# Fitting a minibinder to a phage deaminase-domain protein

The target is a CMP/dCMP-type deaminase domain-containing protein from an unclassified Caudoviricetes phage. Its binding site spans a short helix and the neighbouring loops and strands.

Target sequence: MEKNNNRISRETLYMEVAKLMTGRSTCLRKAVGCVLVRDNRIVATSYNGVPSGVEHCKTCLGPGCDIVIHAEAGLISYCAKHGISTEGTTMYVTLSPCESCANLIINAGIKKVVYLEKYRLSGGIAKLICNDVEVEQYE

Starting 70-residue minibinder: SVLGEKDYKRFLRRGRDGEVEEIFEEPMDIMDRMAFKIQRMSDPEKKEEAKRDLQEVMEILKRLERELLQ

Here is the predicted structure of the unmutated complex.
């Protein structure tokens, strides 16, 4: 019996789950998905969207929107609500964090961020690295 | 309109004698590339010094950006 030569890496698995989460986004402008990993297990997932119980967007206000919660912030708040520790974890996210989310990631004790696409209007990557969060772009 | 890659080009675009040269790079992209190089440093003391220097450069660039957009 031949061995399975097509086993995907853990990193591929986590990013593919993050990509699937984008399919649940309620944001009309950009869908973002996010997963949090501890000890090789996904402990939380999220996507960007309006808060629970809030009416979905009918039009996009564009940059600077304050209605949609970023996937990273939503994930961290979910963990806080449900008593899931974020300390020592790795985050996989489909779009690199903005500065605001980078601050949350740093204070949440998340140790590594792997992103798929770079968000070009943010200093989030540099902020993460300068504050001891490892950052890597997913290949 | 959606802000994206195109909005950052105005930041360093200064003409000379009415001519515009396309040597313009987005400052945040430069900072991100420097940050990745710092992340790869092996000497802990030099790495921490470089992080502090990069943070200072980032603050200077943010201040300058505000002045140029007024």
């Amino acid at each position: 019996m031949e061995k399975n030569n097509n086993r995907i890496s853990r990193e591929t698995l986590y990013m593919e789950v993050a990509k699937l989460m984008t399919g649940r986004s309620t944001c009309l402008r950009k869908a973002v998905g996010c997963v949090l990993v501890r000890d090789n297990r996904i402990v939380a997932t999220s996507y960007n969207g309006v808060p629970s119980g809030v009416e979905h967007c009918k039009t996009c206000l564009g940059p600077g929107c304050d209605i949609v919660i970023h996937a990273e912030a939503g994930l961290i708040s979910y963990c806080a609500k449900h008593g899931i520790s974020t300390e020592g974890t790795t985050m996989y996210v489909t779009l690199s964090p903005c500065e605001s989310c980078a601050n949350l990631i740093i204070n949440a004790g998340i140790k590594k961020v792997v992103y798929l696409e770079k968000y070009r209007l943010s200093g989030g990557i540099a902020k993460l690295i300068c504050n001891d969060v490892e950052v890597e772009q997913y290949e | 309109s959606v802000l994206g890659e195109k909005d950052y080009k105005r930041f360093l675009r200064r003409g000379r004698d009415g001519e515009v040269e396309e040597i313009f790079e987005e400052p945040m992209d430069i900072m991100d590339r420097m940050a990745f190089k710092i992340q790869r440093m092996s000497d802990p003391e030099k790495k921490e010094e470089a992080k502090r220097d990069l943070q200072e450069v980032m603050e200077i660039l943010k201040r300058l950006e505000r002045e140029l957009l007024q």

The target helix displays Ile125, Ala126, Ile129 and Cys130, a nonpolar patch bordered by charged Glu99, Lys118, Arg120 and Asp132. The binder faces it mainly with helices 2 and 3. Below, residues numbered 99 or higher are the target's, and the rest are the binder's.

All structures and binding effects here are computed, and only experiments could confirm them. Each trial edits the reference, the best design so far, and is compared with it.

## The nonpolar patch

What does Ala35 to Val do in helix 2?

Computed binding goes down sharply. Ala35 rests against the target's Ala126 and Ile129, whereas the valine variant has no reliable predicted placement. The helices probably sit too close here to admit a branched side chain.

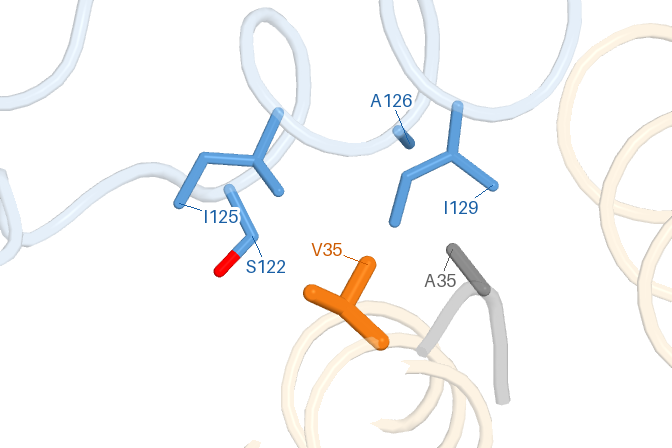
Ala35 to Val near Ala126 and Ile129, with the old side chain gray, the new one orange and target residues blue. These views use one predicted model apiece and draw its polar contacts as dashes; the description keeps to bonds found in a majority of the models.

How does Ala35 to Trp fare together with Leu54 to Trp?

The pair scores far below the reference. Ala35 and Leu54, which meets Cys130 from helix 3, both face the target helix, and with tryptophans no dependable complex emerges. Crowding is plausible at either position.

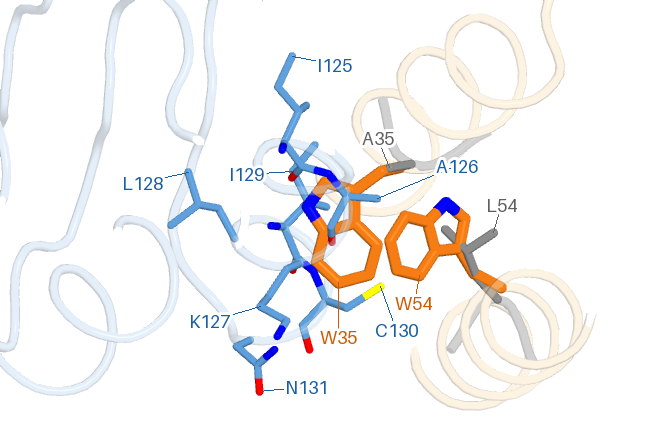
Ala35 to Trp and Leu54 to Trp, overlaid on the reference pose near target Ala126, Ile129 and Cys130.

What follows from Gln39 to Trp with Lys51 to Val?

Computed binding drops steeply. Gln39 lies against Ile129 and Glu134 and hydrogen-bonds to the Val135 backbone, while Lys51 touches Cys130 and forms a salt bridge with Asp132. The variant cannot be placed with confidence, perhaps because both the amide and the charge are gone.

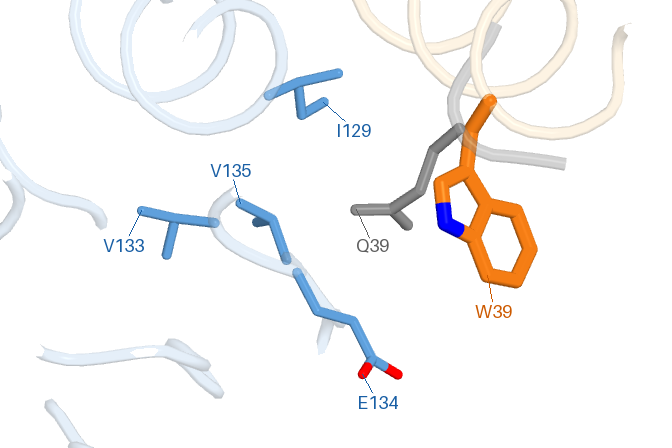
Gln39 to Trp beside target Ile129, Glu134 and Val135.

## The periphery and the central helices

Do Phe11 to Leu and Leu12 to Ile make a difference?

The variant scores about level with the reference and is not kept. Neither helix 1 position holds a steady target contact before or after, although the binder's pose shifts.

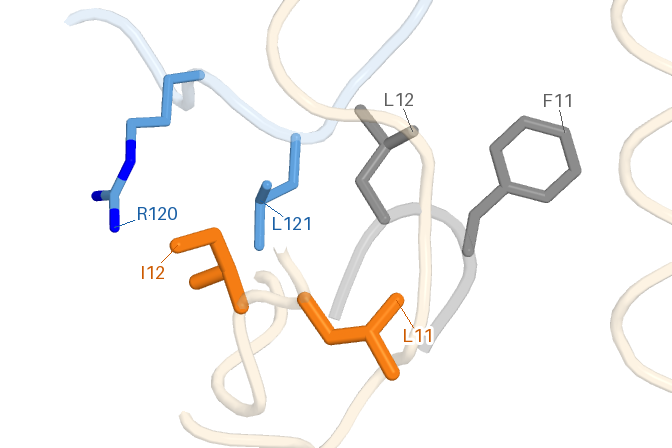
Phe11 to Leu and Leu12 to Ile, with target Arg120 and Leu121 and the old binder overlaid on the new pose.

What happens with Met31 to Glu and Leu61 to Arg?

Computed binding goes up, and both edits enter the reference. Position 31 only grazes Ala126 either way. Leu61 has no lasting target contact, while Arg61 just reaches Glu99, suggesting some charge attraction. Elsewhere, Glu21 comes to meet Leu121 and Met58 meets Lys127. Neither edit can be credited alone.

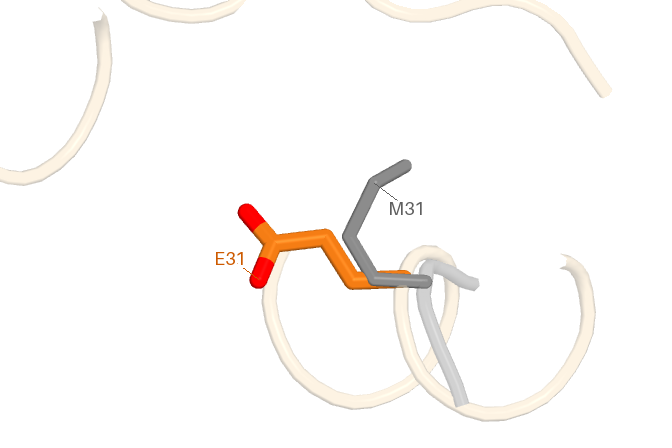
Met31 to Glu, with no target residue near enough to draw.

How do Ala35 to Met and Leu54 to Phe compare?

They score far below the new reference. The original side chains sit against Ala126, Ile129 and Cys130, but the variant yields no trustworthy pose. Flexible methionine may still be too large, though phenylalanine could also interfere.

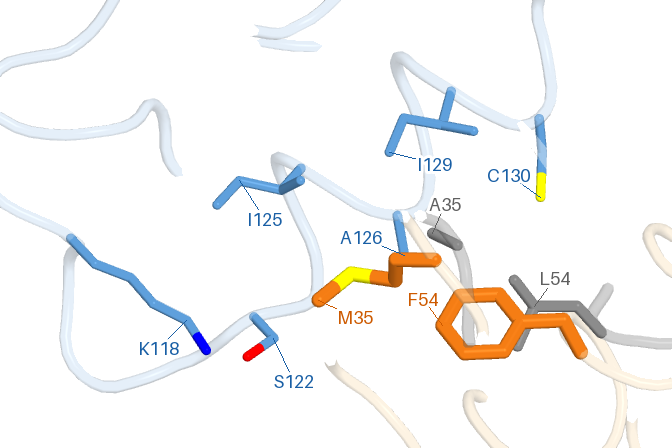
Ala35 to Met and Leu54 to Phe near target Ala126, Ile129 and Cys130.

What is the effect of Met28 to Ile with Lys62 to Tyr?

This variant scores above the reference and replaces it. Ile28 keeps methionine's contact with Leu121 and adds Ser122 and Gly123. Lys62 forms a salt bridge with Glu99 but lies near positive Lys127, whereas neutral Tyr62 rests against Glu99 and hydrogen-bonds to it. Broader packing, less repulsion or both could explain the gain.

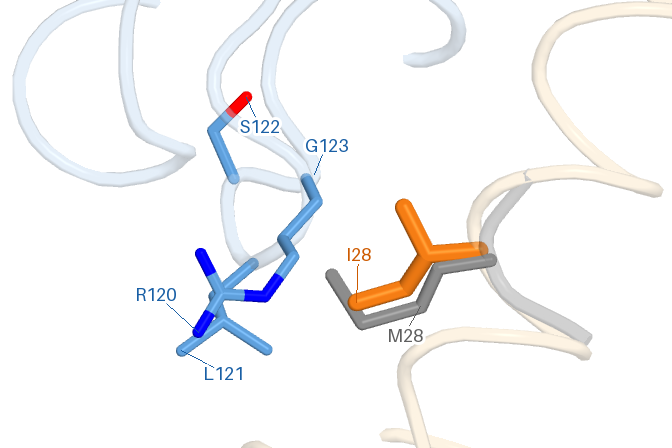
Met28 to Ile beside target Leu121, Ser122 and Gly123.

Where does Lys51 to Phe rank on its own?

It scores below the reference. The ring keeps the Cys130 contact and adds Ile129, but gives up the salt bridge with Asp132. Charge pairing appears to be worth more here than extra nonpolar contact, even though Glu48 no longer sits close to the like-charged Asp132.

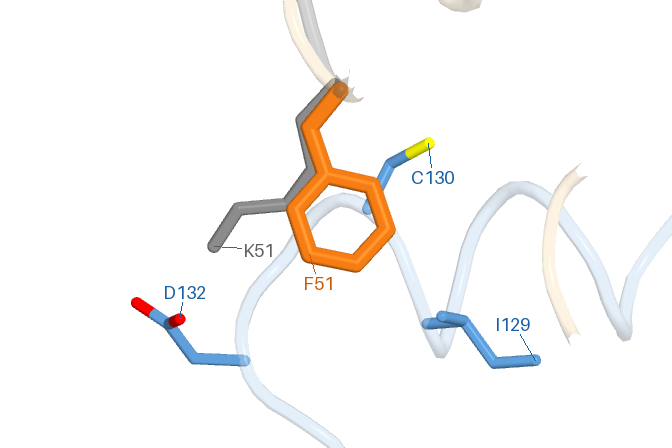
Lys51 to Phe beside target Ile129, Cys130 and Asp132.

## Helix 2 from Lys118 to Val135

What comes of Phe36 to Trp with Arg61 to Leu?

Computed binding goes down a long way. Phe36 nestles among Tyr115, Ile125, Ile129 and Val135, and Arg61 by now forms a salt bridge with Glu99. No convincing complex is predicted for the variant. Tryptophan may overfill the hydrophobic site, and leucine cannot pair with a charge.

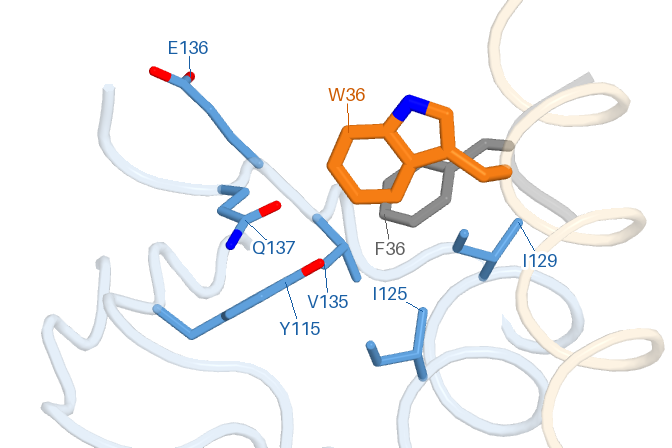
Phe36 to Trp among target Tyr115, Ile125, Ile129 and Val135.

And Asp29 to Asn with Phe36 to Ser?

The result is far below the reference. The salt bridge from Asp29 to Lys118 becomes a hydrogen bond, and Ser36 merely brushes Ile129, leaving the ring's other partners untouched. Lost hydrophobic burial is a likely cause, but the lost charge may contribute.

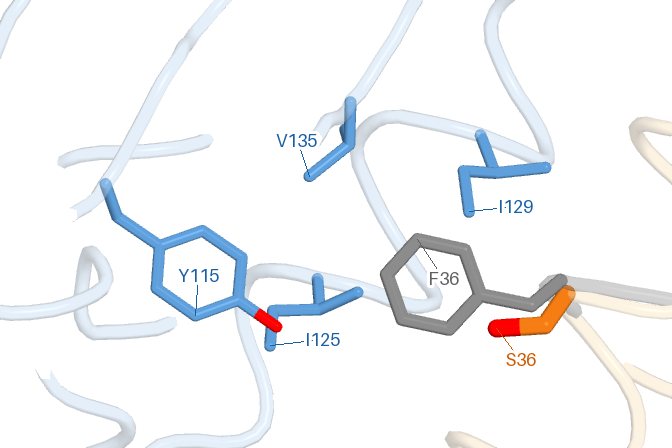
Phe36 to Ser with target Tyr115, Ile125, Ile129 and Val135.

How does the design respond to Asp32 to Val and Gln39 to Tyr?

Its computed binding falls heavily. Asp32 lies against Ile125 and forms a salt bridge with Lys118, while Gln39 bonds to the Val135 backbone. The variant's placement is uncertain. Valine lacks the charge, and tyrosine probably cannot reproduce the amide's geometry.

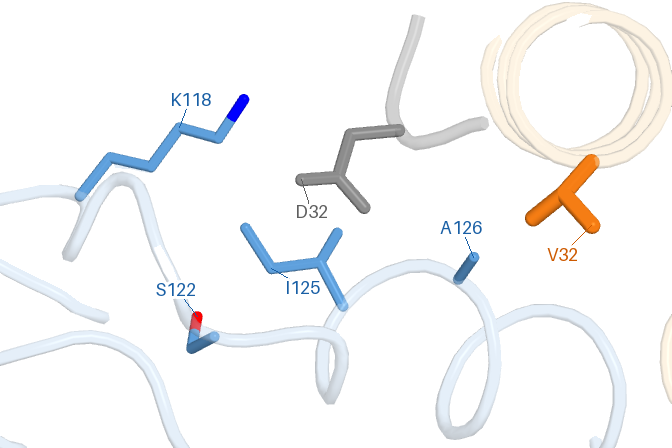
Asp32 to Val, overlaid on the reference pose near target Lys118 and Ile125.

What about Ala35 to Lys with Phe36 to Ile?

Together they score far below the reference. These neighbours normally cover the patch around Ile129, and once edited they give no credible pose. Lysine would bring length and charge into a tight nonpolar space, while isoleucine may not fill the ring's place.

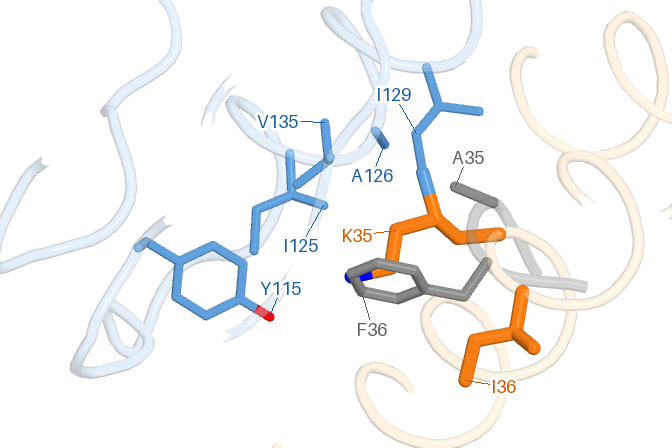
Ala35 to Lys and Phe36 to Ile near target Tyr115, Ala126 and Ile129.

## Around the Leu121 loop and Glu99

Which way do Ile28 to Ser and Met58 to Tyr move computed binding?

It goes down sharply. Ser28 trades packing along Leu121, Ser122 and Gly123 for a hydrogen bond to the Arg120 backbone. Tyr58 leaves methionine's partners, Ala126 and Lys127, to touch and hydrogen-bond with Glu99. The new polar bonds apparently do not repay the lost packing.

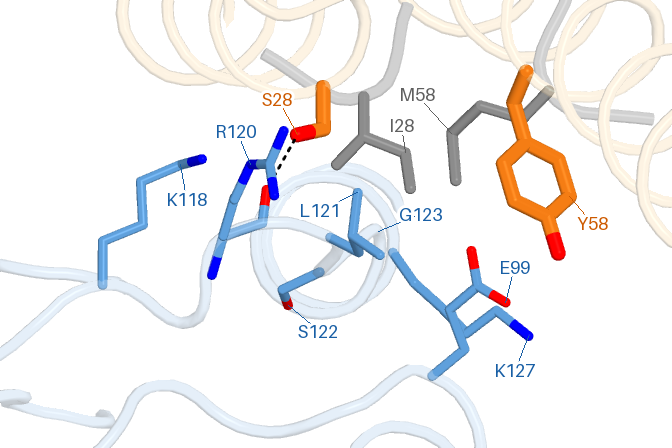
Ile28 to Ser and Met58 to Tyr with target Glu99, Arg120, Leu121 and Lys127.

What does Pro27 to Ile do in helix 2?

Computed binding goes up greatly, and this variant becomes the reference. Neither side chain steadily touches the target, so direct contact does not explain it. Proline lacks the backbone NH used in helical hydrogen bonds, and replacing it may let the helix settle better. Elsewhere, Glu21 gains a salt bridge with Arg120 and Leu54 reaches Ala126.

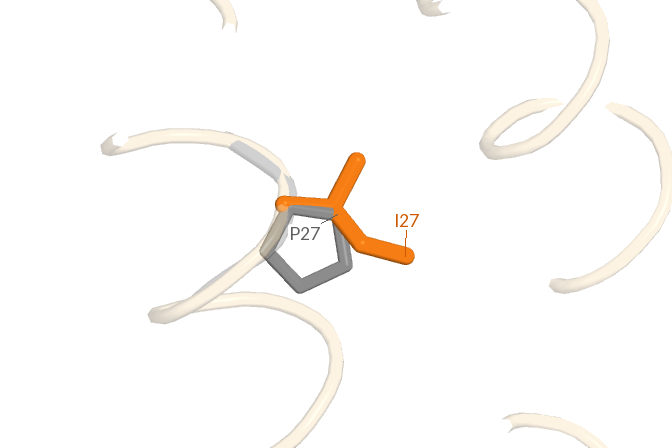
Pro27 to Ile, with no target residue close enough to show.

How do Ile28 to Val and Arg61 to Gln fare?

They score below the reference. Ile28 now touches Leu121 and Ser122, but the shorter valine keeps only Ser122, and Gln61 replaces the Glu99 salt bridge with a hydrogen bond. Met58 also loses Ala126, while Glu31 and Glu65 end up near Glu99, suggesting that arginine helps offset an acidic cluster.

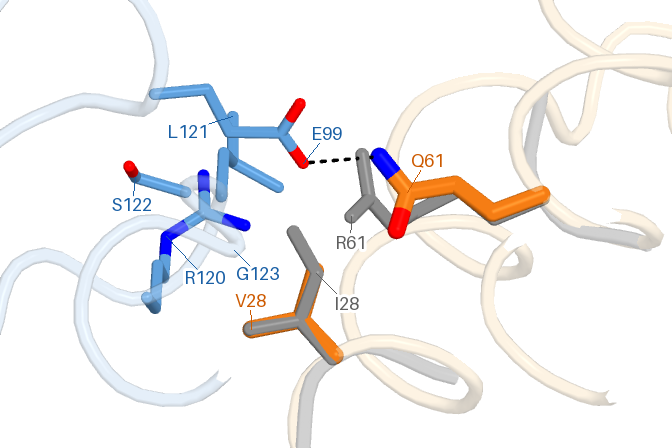
Ile28 to Val and Arg61 to Gln with target Glu99, Leu121 and Ser122.

What results from Glu21 to Thr with Ala35 to Asp?

Computed binding goes far down. Glu21 pairs with Arg120 and leans on Leu121, and Ala35 meets Ala126 and Ile129, but the variant finds no well-defined position. Burying aspartate is probably costly, and threonine cannot maintain the salt bridge.

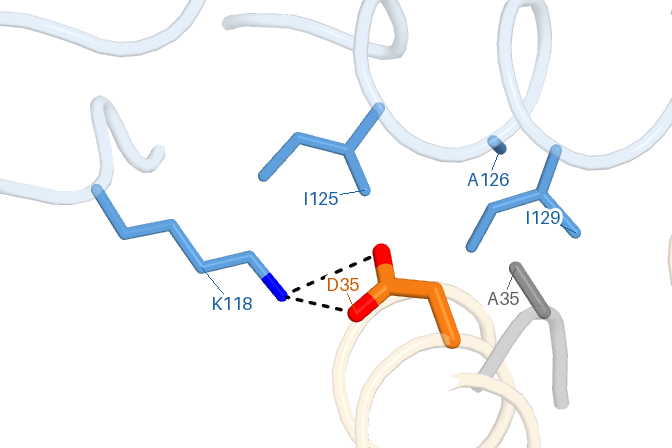
Ala35 to Asp near target Ile125, Ala126 and Ile129.

Where do Asp32 to Glu and Ala35 to Leu leave the design?

It scores far below the reference. Glu32 touches Ser122 instead of Lys118 and Ile125, forfeiting the salt bridge, and Leu35 keeps Ala126 but exchanges Ile129 for Ile125. The pose shifts, with Glu21 losing Arg120 and Leu121 and Glu25 losing its packing against Arg120. The longer side chains may push the helix out of register.

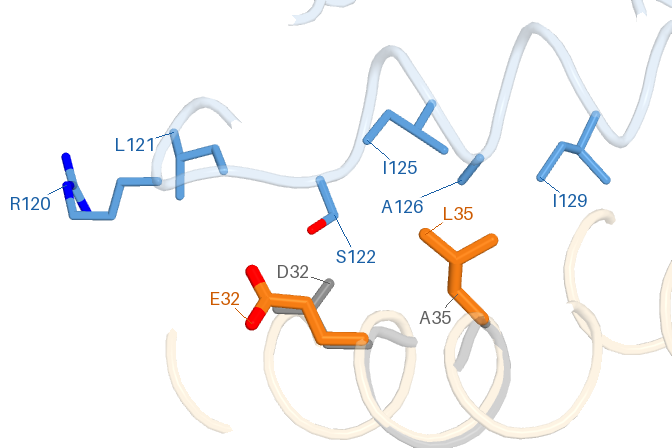
Asp32 to Glu and Ala35 to Leu near target Ser122, Ile125 and Ala126, with the old binder overlaid on the new pose.

## The whole interface

The best design is the one from the Pro27 to Ile trial, which also carries Met28 to Ile, Met31 to Glu, Leu61 to Arg and Lys62 to Tyr. It scores far above the start, with a confidently predicted interface.

Final sequence: SVLGEKDYKRFLRRGRDGEVEEIFEEIIDIEDRMAFKIQRMSDPEKKEEAKRDLQEVMEIRYRLERELLQ

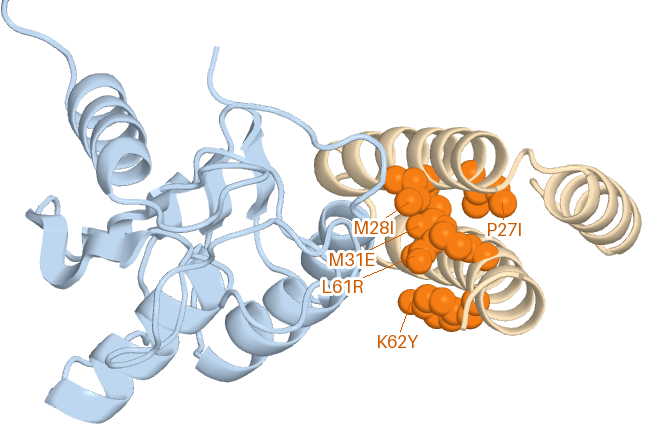
The final complex, with the target pale blue, the binder pale orange and side chains that differ from the start as orange spheres.

The predictions favor a closely fitted nonpolar centre: tiny Ala35 against the target helix, aromatic Phe36 beside it, Ile28 on the Leu121 loop, and Leu54 and Met58 over Ala126. Around it they favor complementary polar groups, with Glu21 and Glu25 facing Arg120, Asp29 and Asp32 facing Lys118, Lys51 facing Asp132, Arg61 and Tyr62 facing Glu99, and Gln39 bonding to the Val135 backbone.

Single edits argue against valine at 35, phenylalanine in place of Lys51, and proline at 27, where isoleucine does much better. The other preferences rest on paired edits or modelled contacts, which suggest avoiding extra bulk or charge in the centre, loss of the Phe36 ring, and trades of packing or salt bridges for hydrogen bonds alone.